Side-chain changes in an antibody modelled against FliS

An aspartate on one helix of FliS, a flagellar secretion chaperone from Spirochaetota, lay amid the heavy-chain loops of the starting antibody Fv. All structures and shifts in binding described here came from computation, not experiment.

FliS sequence: MSDNKQAQSYLEMKVKTASPIQLVLMLYDKAIVCLSTAIELLNKKSLKFDAINNNVIRAQDIVSELMLSLDFDQGGQIAQNLFAIYDYCMQQMIDGNIKKDPEMLKVVLNILTDLRAAWAEVEKKNSSMKPANSNNSDGSSINFKV

Starting antibody: VH: EVQLVESGGGLVQPKGSLKLSCAASGFTSEEALMNWVRQAPGKGLEWVARIGGYYRRNVTYYADSVKDRFTISRDDSQSMLYLQMNNLKTEDTAMYYCVRQFGMYWGQGTSVTVSS VL: DIQMTQSPASLSASVGETVTITCRASGNIGPFVAWFQQKQGKSPQLLVYNVFRLGDGVPSRFSGSGSGTQYSLKINSLQPEDFGSYYCQHRNVSSSTFGGGTKLEIK

Computed backbone of the complex, before any changes:
């Protein structure tokens, strides 16, 4: 089996076994990569506008998925705050792509990077706090539904 | 440039089956969340089914009226969305629309008539 | 579970007038409310999403508002091309629900 096929099989297994918060982290990672790619192309003054546009639109689709997943019943003010942040990110990505302005995209990249770090801390604490025989008091469903 | 094209509609008897298809082209992302929405003649819009996008691409949801009778599925390598409709009823008679995301793009629709 | 009650079911107005269409949800809903326009014999088109955001290419004479259980679509300075049917929609991760629709006829 080639190294590509082994890597593909591992990634498919990781997605199928990921907890809700791990799925959120994967969404952030993909959006961050897309925005980083678009910003790099813009900073190099690349004329690959199709690639820039495709990466920004892909990041928009991912942030829309994050917005849809918000749990307003259980998440309360945190869900409302995240919605406002994601809505701001959407408008910055739309405007930044139209203007081809990498600084507007970088604002979004920084926000998503900070939020990812916060989610990663929640995931880390939940993993280290689960004894082998404990009842499930899962924090991984905070602000998100499946 | 961007296009959603439904096919597979037609006339079918009650308790019959039919499979609808939707071909997507010109879109920048092939992993997007997709829906089926229907409209009975002279009536309003009714959401039927959803399949998630990206890491939720195998997660499906159904309206209560079609649950256990309809199955939504996708083939991302061919940019296709499907709706398998089993045990059809006369109230399933409608124009069926393929819808990308939350209504940003709609197909032209394919007509399904369930009649004896 | 959420039902959307849209009113009025039909509306007649003249070019240049301002009209408002409303939707009432059966319970508090999140901000995922959209409005669609459907012209005779055509597929629906997105007008407004997330309560107040205009869809791509939608004229600024359209505006959405609302919170909690009450949501509205306002059309300022009606144009001849605005006649047709209008639908509100609420969505969450697992479902979508449309309002019953409003048929707008231009006098």
């Amino acid at each position: 089996m080639s190294d590509n096929k082994q890597a593909q099989s591992y990634l498919e297994m990781k997605v199928k076994t990921a907890s809700p918060i791990q799925l959120v982290l994967m969404l952030y990672d993909k959006a961050i990569v897309c925005l980083s790619t678009a910003i790099e192309l813009l900073n190099k003054k690349s004329l690959k506008f199709d690639a820039i546009n495709n990466n920004v639109i892909r990041a928009q689709d991912i942030v829309s998925e994050l917005m849809l997943s918000l749990d307003f019943d259980q998440g309360g003010q945190i869900a409302q705050n995240l919605f406002a942040i994601y809505d701001y990110c959407m408008q910055q990505m739309i405007d930044g792509n139209i203007k081809k302005d990498p600084e507007m995209l970088k604002v979004v990249l920084n926000i998503l990077t900070d939020l990812r770090a916060a989610w990663a801390e929640v995931e880390k604490k939940n993993s280290s706090m689960k004894p082998a025989n404990s009842n499930n008091s899962d924090g991984s469903s905070i602000n998100f539904k499946v | 440039e961007v296009q959603l094209v439904e096919s597979g509609g037609g006339l079918v008897q009650p308790k019959g089956s039919l499979k609808l298809s939707c071909a997507a082209s010109g879109f920048t992302s092939e992993e997007a969340l997709m829906n089926w929405v229907r409209q009975a003649p002279g009536k309003g819009l009714e959401w039927v089914a959803r399949i998630g996008g990206y890491y939720r691409r195998n997660v499906t949801y159904y309206a209560d009226s079609v649950k256990d009778r309809f199955t939504i599925s996708r083939d991302d390598s061919q940019s296709m969305l499907y709706l398998q409709m089993n045990n059809l009823k006369t109230e399933d008679t409608a124009m069926y629309y393929c819808v990308r995301q939350f209504g940003m793009y709609w197909g032209q629709g394919t007509s399904v008539t369930v009649s004896s | 579970d959420i039902q959307m009650t849209q009113s009025p079911a039909s509306l007649s107005a003249s070019v240049g007038e301002t009209v408002t269409i409303t939707c009432r949800a059966s319970g508090n809903i999140g901000p995922f409310v959209a409005w669609f326009q459907q012209k005779q014999g055509k597929s629906p088109q997105l007008l407004v999403y997330n309560v107040f955001r205009l869809g791509d290419g939608v004229p600024s004479r359209f505006s959405g508002s609302g919170s909690g259980t009450q949501y509205s679509l306002k059309i300022n300075s009606l144009q001849p091309e605005d006649f047709g049917s209008y639908y509100c929609q609420h969505r969450n991760v697992s479902s979508s629900t449309f309002g019953g629709g409003t048929k707008l006829e231009i006098k």

Numbering runs sequentially along each chain. That aspartate, FliS Asp61, formed a salt bridge with heavy-chain Arg100. Nearby, heavy-chain Tyr55 rested on FliS Val15, Met26 and Leu27, while light-chain Pro31 and Phe32 met FliS Phe72 and Phe83. Each design was built on, and compared with, the best design so far.

The first design placed heavy-chain isoleucine at Thr28, tyrosine at Leu33 (both CDR-H1) and glutamate at Tyr55 (CDR-H2). It ranked far lower, with no reliable pose, and was dropped. Thr28 and Leu33 had only grazed FliS, whereas Tyr55 had covered a hydrophobic patch, probably a poor home for a carboxylate.

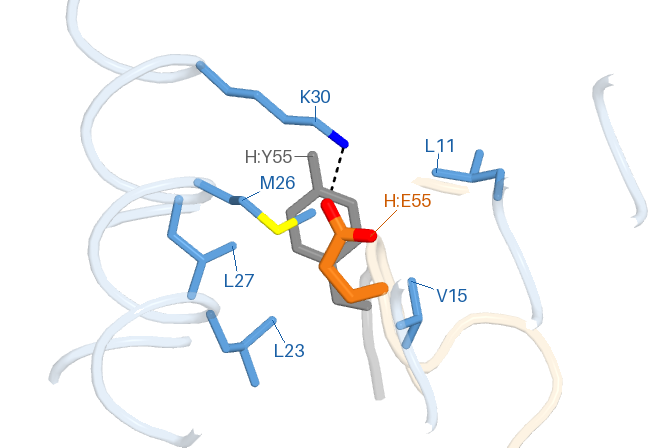
Glutamate in place of heavy-chain Tyr55 near FliS Val15, Met26 and Leu27, with the old side chain gray, the new one orange and target residues blue. Each close-up shows one of several predicted models, with close polar atoms joined by dashes; only those that persist from model to model count as bonds in the text.

Isoleucine in place of both heavy-chain Tyr54 (CDR-H2) and light-chain Val93 (CDR-L3) ranked far higher, and both changes were kept. The tyrosine had hydrogen-bonded to FliS Asp61 and touched Ile62; the isoleucine instead lay against FliS Leu11 and Glu12, plausibly suiting their nonpolar carbons. Light-chain Ile93 retained contact with FliS Leu68, and CDR-H1 gained contacts with FliS Asn54 and Arg58.

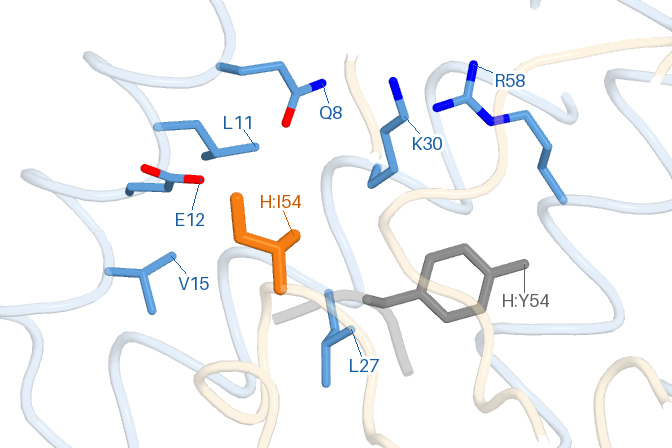
Isoleucine in place of heavy-chain Tyr54, with FliS Leu11, Glu12 and Val15.

Heavy-chain histidine at Tyr55 and proline at Arg56, with light-chain leucine at Pro31 (CDR-L1) and phenylalanine at framework Tyr49, ranked far lower. No dependable pose emerged. Proline could not have supplied the arginine's hydrogen bonds to FliS Ser69 and the Glu65 backbone, and histidine offered less nonpolar surface than tyrosine.

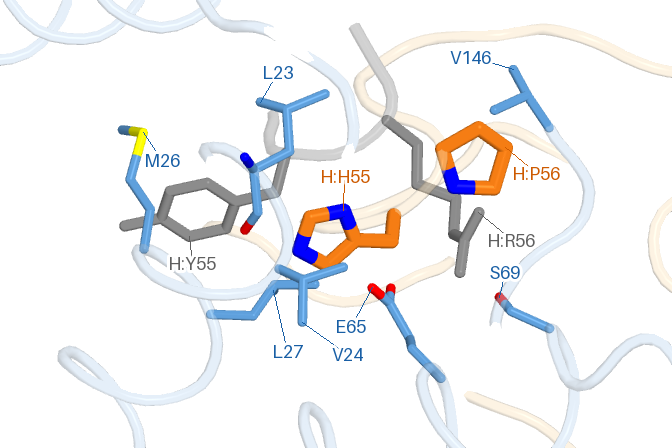
Histidine and proline in place of heavy-chain Tyr55 and Arg56, overlaid on the earlier pose near FliS Leu27, Glu65 and Ser69.

With aspartate in place of heavy-chain Glu31 (CDR-H1) and asparagine in place of light-chain Pro31, the design ranked lower. The aspartate preserved the salt bridge to FliS Arg58. The polar asparagine still touched FliS Phe83 but lost Phe72, which may have been the cost.

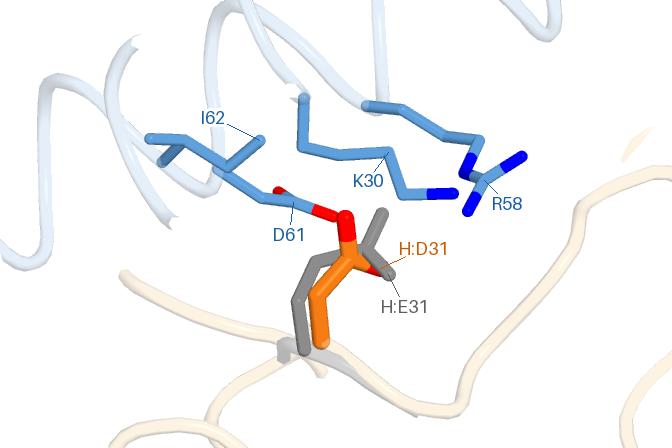
Aspartate in place of heavy-chain Glu31, with FliS Arg58, Asp61 and Ile62.

Another design combined heavy-chain serine at Gly26, lysine at Gly53 and leucine at Ile54 with light-chain aspartate at Asn50 (CDR-L2). It ranked far lower and could not be placed with confidence. Lysine may have been crowded where glycine had skirted FliS Glu65, and aspartate put a charge where asparagine had met FliS Phe83.

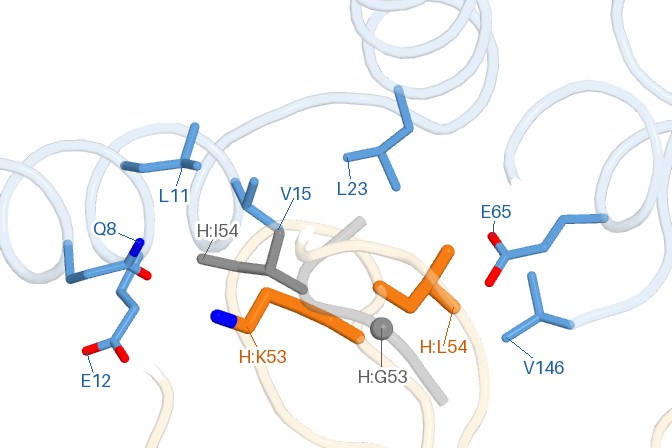
Leucine and lysine in place of heavy-chain Ile54 and Gly53, overlaid on the earlier pose near FliS Leu11, Glu12 and Glu65.

Heavy-chain glycine at Arg57 (CDR-H2) and methionine at Phe102 (CDR-H3), with light-chain arginine at Ile93, ranked higher and became the best design so far. The heavy-chain changes gave up hydrogen bonds to the FliS Val15 and Ala18 backbone and packing on Leu68. Light-chain Arg93 reached the FliS tail, hydrogen-bonding to the Val146 backbone despite a like charge at Lys145. Heavy-chain Ser29 also bonded to FliS Asp61, so the source of the gain was unclear.

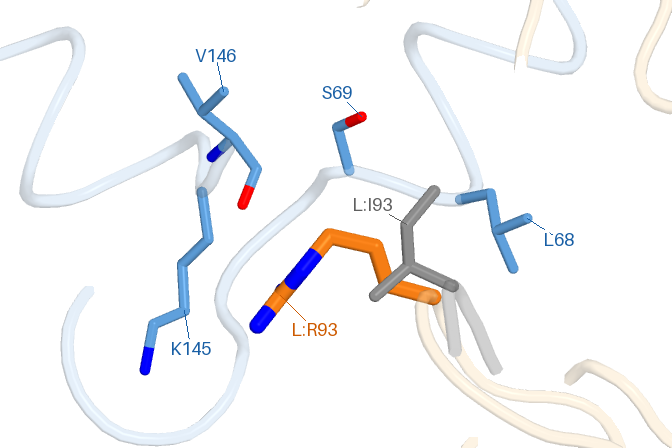
Arginine in place of light-chain Ile93, with FliS Leu68, Lys145 and Val146.

When proline replaced heavy-chain Ala32, asparagine heavy-chain Tyr55 and lysine light-chain Tyr49, the design ranked far lower. The pose shifted. Asparagine hydrogen-bonded to FliS Lys30 but no longer reached Leu11, and lysine lacked the tyrosine's bond to FliS Gln91. Heavy-chain Glu31 also lost its salt bridge to FliS Arg58.

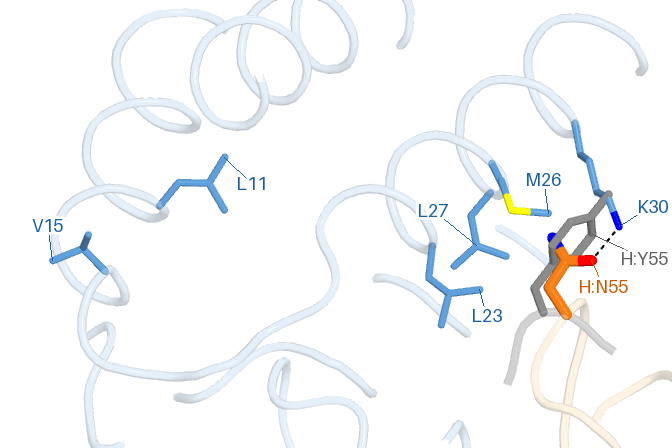
Asparagine in place of heavy-chain Tyr55, with FliS Leu11, Met26, Leu27 and Lys30.

Tyrosine in place of heavy-chain Thr28 and tryptophan in place of heavy-chain Gln101 (CDR-H3) ranked lower. Position 28 kept its backbone bond to FliS Arg58. Tryptophan traded the glutamine's hydrogen bond to FliS Asp61 for contacts with Ser64 and Leu68, apparently an unfavorable exchange.

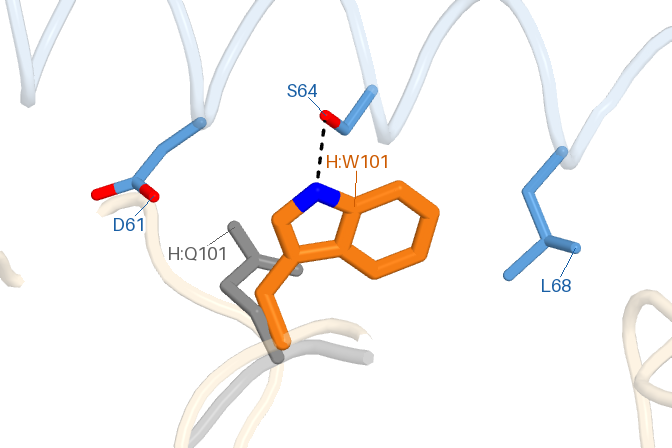
Tryptophan in place of heavy-chain Gln101, with FliS Asp61, Ser64 and Leu68.

Serine at heavy-chain Glu30, paired with glycine at light-chain Pro31, ranked lower. The glutamate had made only glancing contact, but the proline ring had nestled against FliS Phe72 and Phe83, packing that glycine could not provide. Light-chain hydrogen bonds to FliS Gln91 and Val146 also disappeared.

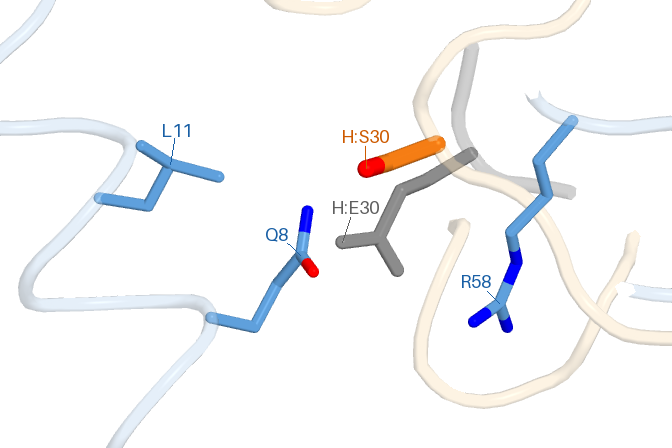
Serine in place of heavy-chain Glu30, with FliS Gln8, Leu11 and Arg58.

Methionine in place of heavy-chain Tyr55, alongside light-chain tyrosine at Pro31, arginine at Tyr49 and glycine at Asn92, ranked far lower. Methionine held the hydrophobic patch but lost FliS Lys30, and heavy-chain Glu31 parted from FliS Arg58. Yet the new tyrosine added contact with FliS Gln80 and the arginine paired with FliS Asp87, so the contacts only partly explained the fall.

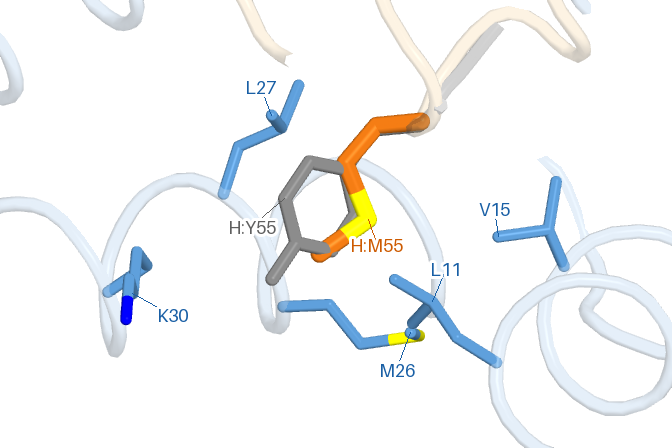
Methionine in place of heavy-chain Tyr55, with FliS Leu11, Met26, Leu27 and Lys30.

A design with leucine at heavy-chain Ile54 and glycine at heavy-chain Gln101 ranked lower. Leucine touched FliS Leu11 and Glu12 just as isoleucine had. Glycine lost the hydrogen bond to FliS Asp61, making it the likelier cause, in keeping with the tryptophan result.

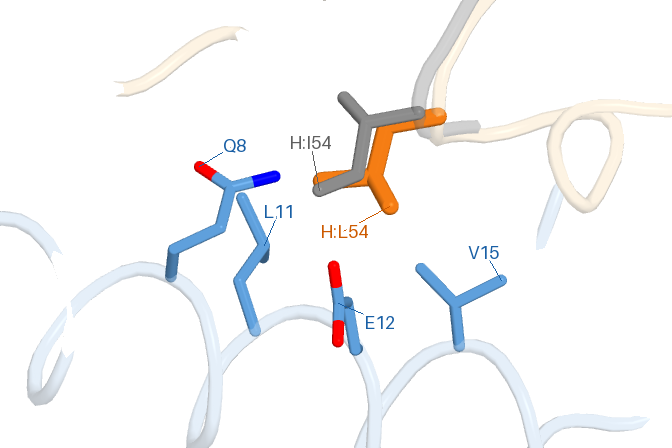
Leucine in place of heavy-chain Ile54, with FliS Leu11, Glu12 and Val15.

Aspartate at heavy-chain Thr28, with tyrosine at light-chain Phe32 and glycine at light-chain Arg93, ranked lower. The backbone bond of position 28 moved from FliS Arg58 to Asn54. Tyrosine kept the phenylalanine's packing on FliS Met67, Leu68, Phe72 and Phe83 and added a bond to the Met67 backbone. Glycine let go of the FliS tail, a loss that perhaps outweighed this.

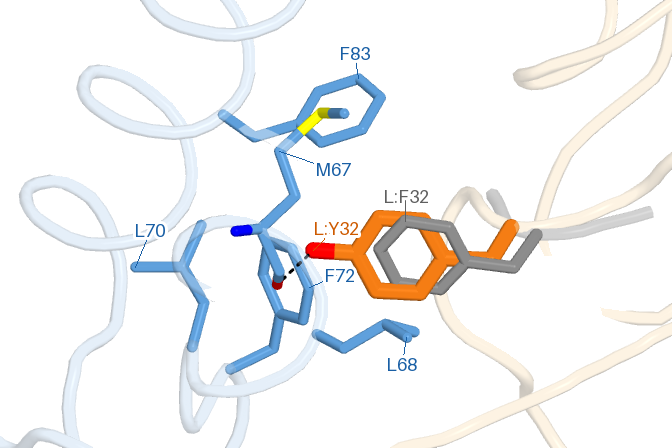
Tyrosine in place of light-chain Phe32, with FliS Met67, Leu68, Phe72 and Phe83.

Heavy-chain tyrosine at Glu31 and asparagine at Ala32, with light-chain leucine at Pro31 and tyrosine at Arg53 (CDR-L2), ranked far lower and yielded no credible pose. The neutral tyrosines replaced residues that had formed salt bridges with FliS Arg58 and Asp87, possibly loosening the hold of both chains.

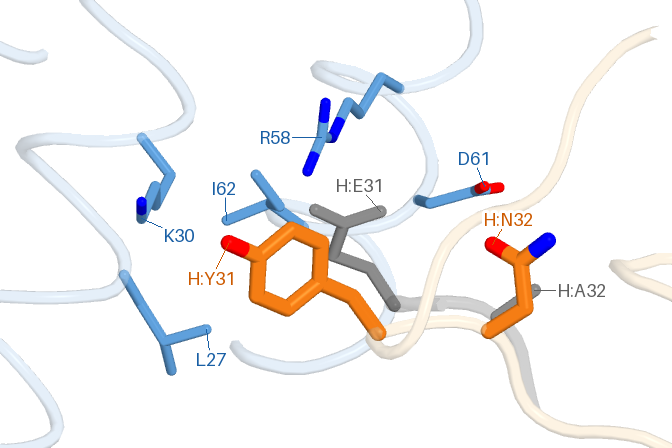
Tyrosine and asparagine in place of heavy-chain Glu31 and Ala32, with FliS Arg58, Asp61 and Ile62.

In the heavy chain, phenylalanine at Ser29, aspartate at Glu31, glycine at Leu33 and serine at Arg50 together ranked higher and were carried forward. Phe29 and Ser50 made no lasting contact, and Asp31 kept the bridge to FliS Arg58 despite nearing Asp61. The pose shifted, and the backbones of heavy-chain Gly33 and Gly53 hydrogen-bonded to FliS Glu65; removing the leucine may have allowed this approach. Light-chain Arg93 now formed salt bridges with FliS Asp71 and Asp138.

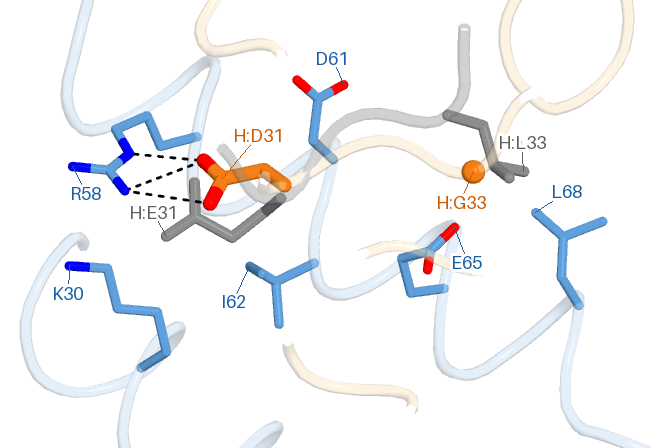
Aspartate and glycine in place of heavy-chain Glu31 and Leu33, with FliS Arg58, Asp61 and Glu65.

Leucine at Gly53, glutamate at Ile54 and aspartate at Arg56, all in the heavy chain, ranked far lower. Leucine touched FliS Glu65 without the backbone bond, glutamate lost the packing on FliS Leu11, and aspartate forfeited the salt bridge to Glu65. The new acids were probably unwelcome near FliS Glu12 and Glu65.

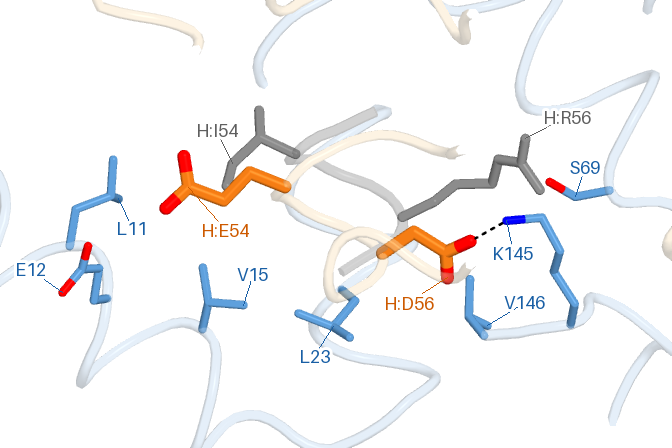
Aspartate and glutamate in place of heavy-chain Arg56 and Ile54, with FliS Leu11, Glu12, Leu23 and Ser69.

With light-chain phenylalanine at Gly30, aspartate at Asn92 and tyrosine at Arg93, the design ranked far lower. Phenylalanine, like glycine, only brushed FliS Phe72. Aspartate lost the asparagine's hydrogen bonds to FliS Asp73 and the Phe72 backbone, and tyrosine lost the arginine's salt bridges. This acidic FliS loop appeared to favor donors and positive charge.

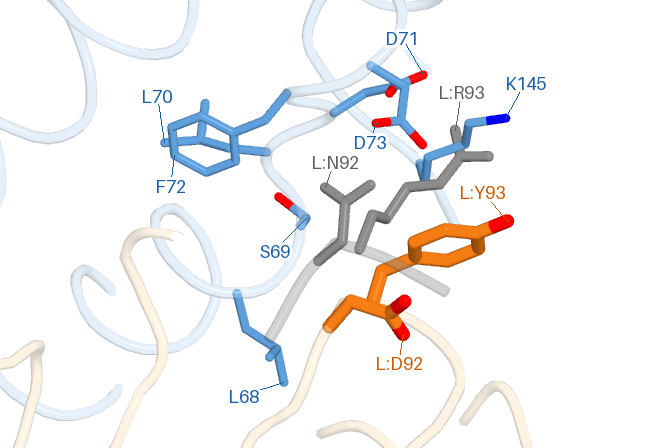
Tyrosine and aspartate in place of light-chain Arg93 and Asn92, with FliS Asp71, Phe72 and Asp73.

The best design overall carried heavy-chain Phe29, Asp31, Gly33, Ser50, Ile54, Gly57 and Met102 and light-chain Arg93. It ranked far higher than the start, with a confidently predicted interface.

Final antibody: VH: EVQLVESGGGLVQPKGSLKLSCAASGFTFEDAGMNWVRQAPGKGLEWVASIGGIYRGNVTYYADSVKDRFTISRDDSQSMLYLQMNNLKTEDTAMYYCVRQMGMYWGQGTSVTVSS VL: DIQMTQSPASLSASVGETVTITCRASGNIGPFVAWFQQKQGKSPQLLVYNVFRLGDGVPSRFSGSGSGTQYSLKINSLQPEDFGSYYCQHRNRSSSTFGGGTKLEIK

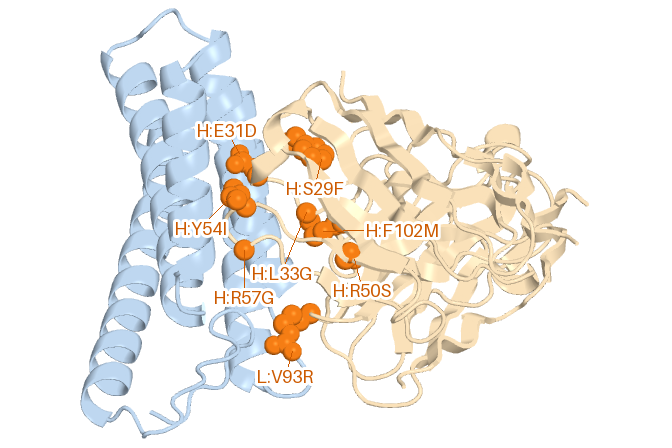
The final complex, with FliS pale blue, the antibody pale orange and side chains that differ from the start as orange spheres.

Because changes always came in groups, the preferences of single positions remain inferences. In the heavy chain, the predictions favored an aliphatic residue at 54 and tyrosine at 55 over FliS Leu11, Met26 and Leu27, an acid at 31 for FliS Arg58, and glycines at 33 and 53 with arginine at 56 around FliS Glu65. Heavy-chain Arg100 and Gln101 supplied partners for FliS Asp61. In the light chain, they favored proline at 31 and an aromatic ring at 32 against FliS Phe72 and Phe83, arginine at 53 for FliS Asp87, and asparagine at 92 with arginine at 93 for the acidic loop. They disfavored acids at heavy-chain 54 to 56 or light-chain 92, bulk at heavy-chain 53, and every tested replacement of heavy-chain Tyr55, heavy-chain Gln101 or light-chain Pro31.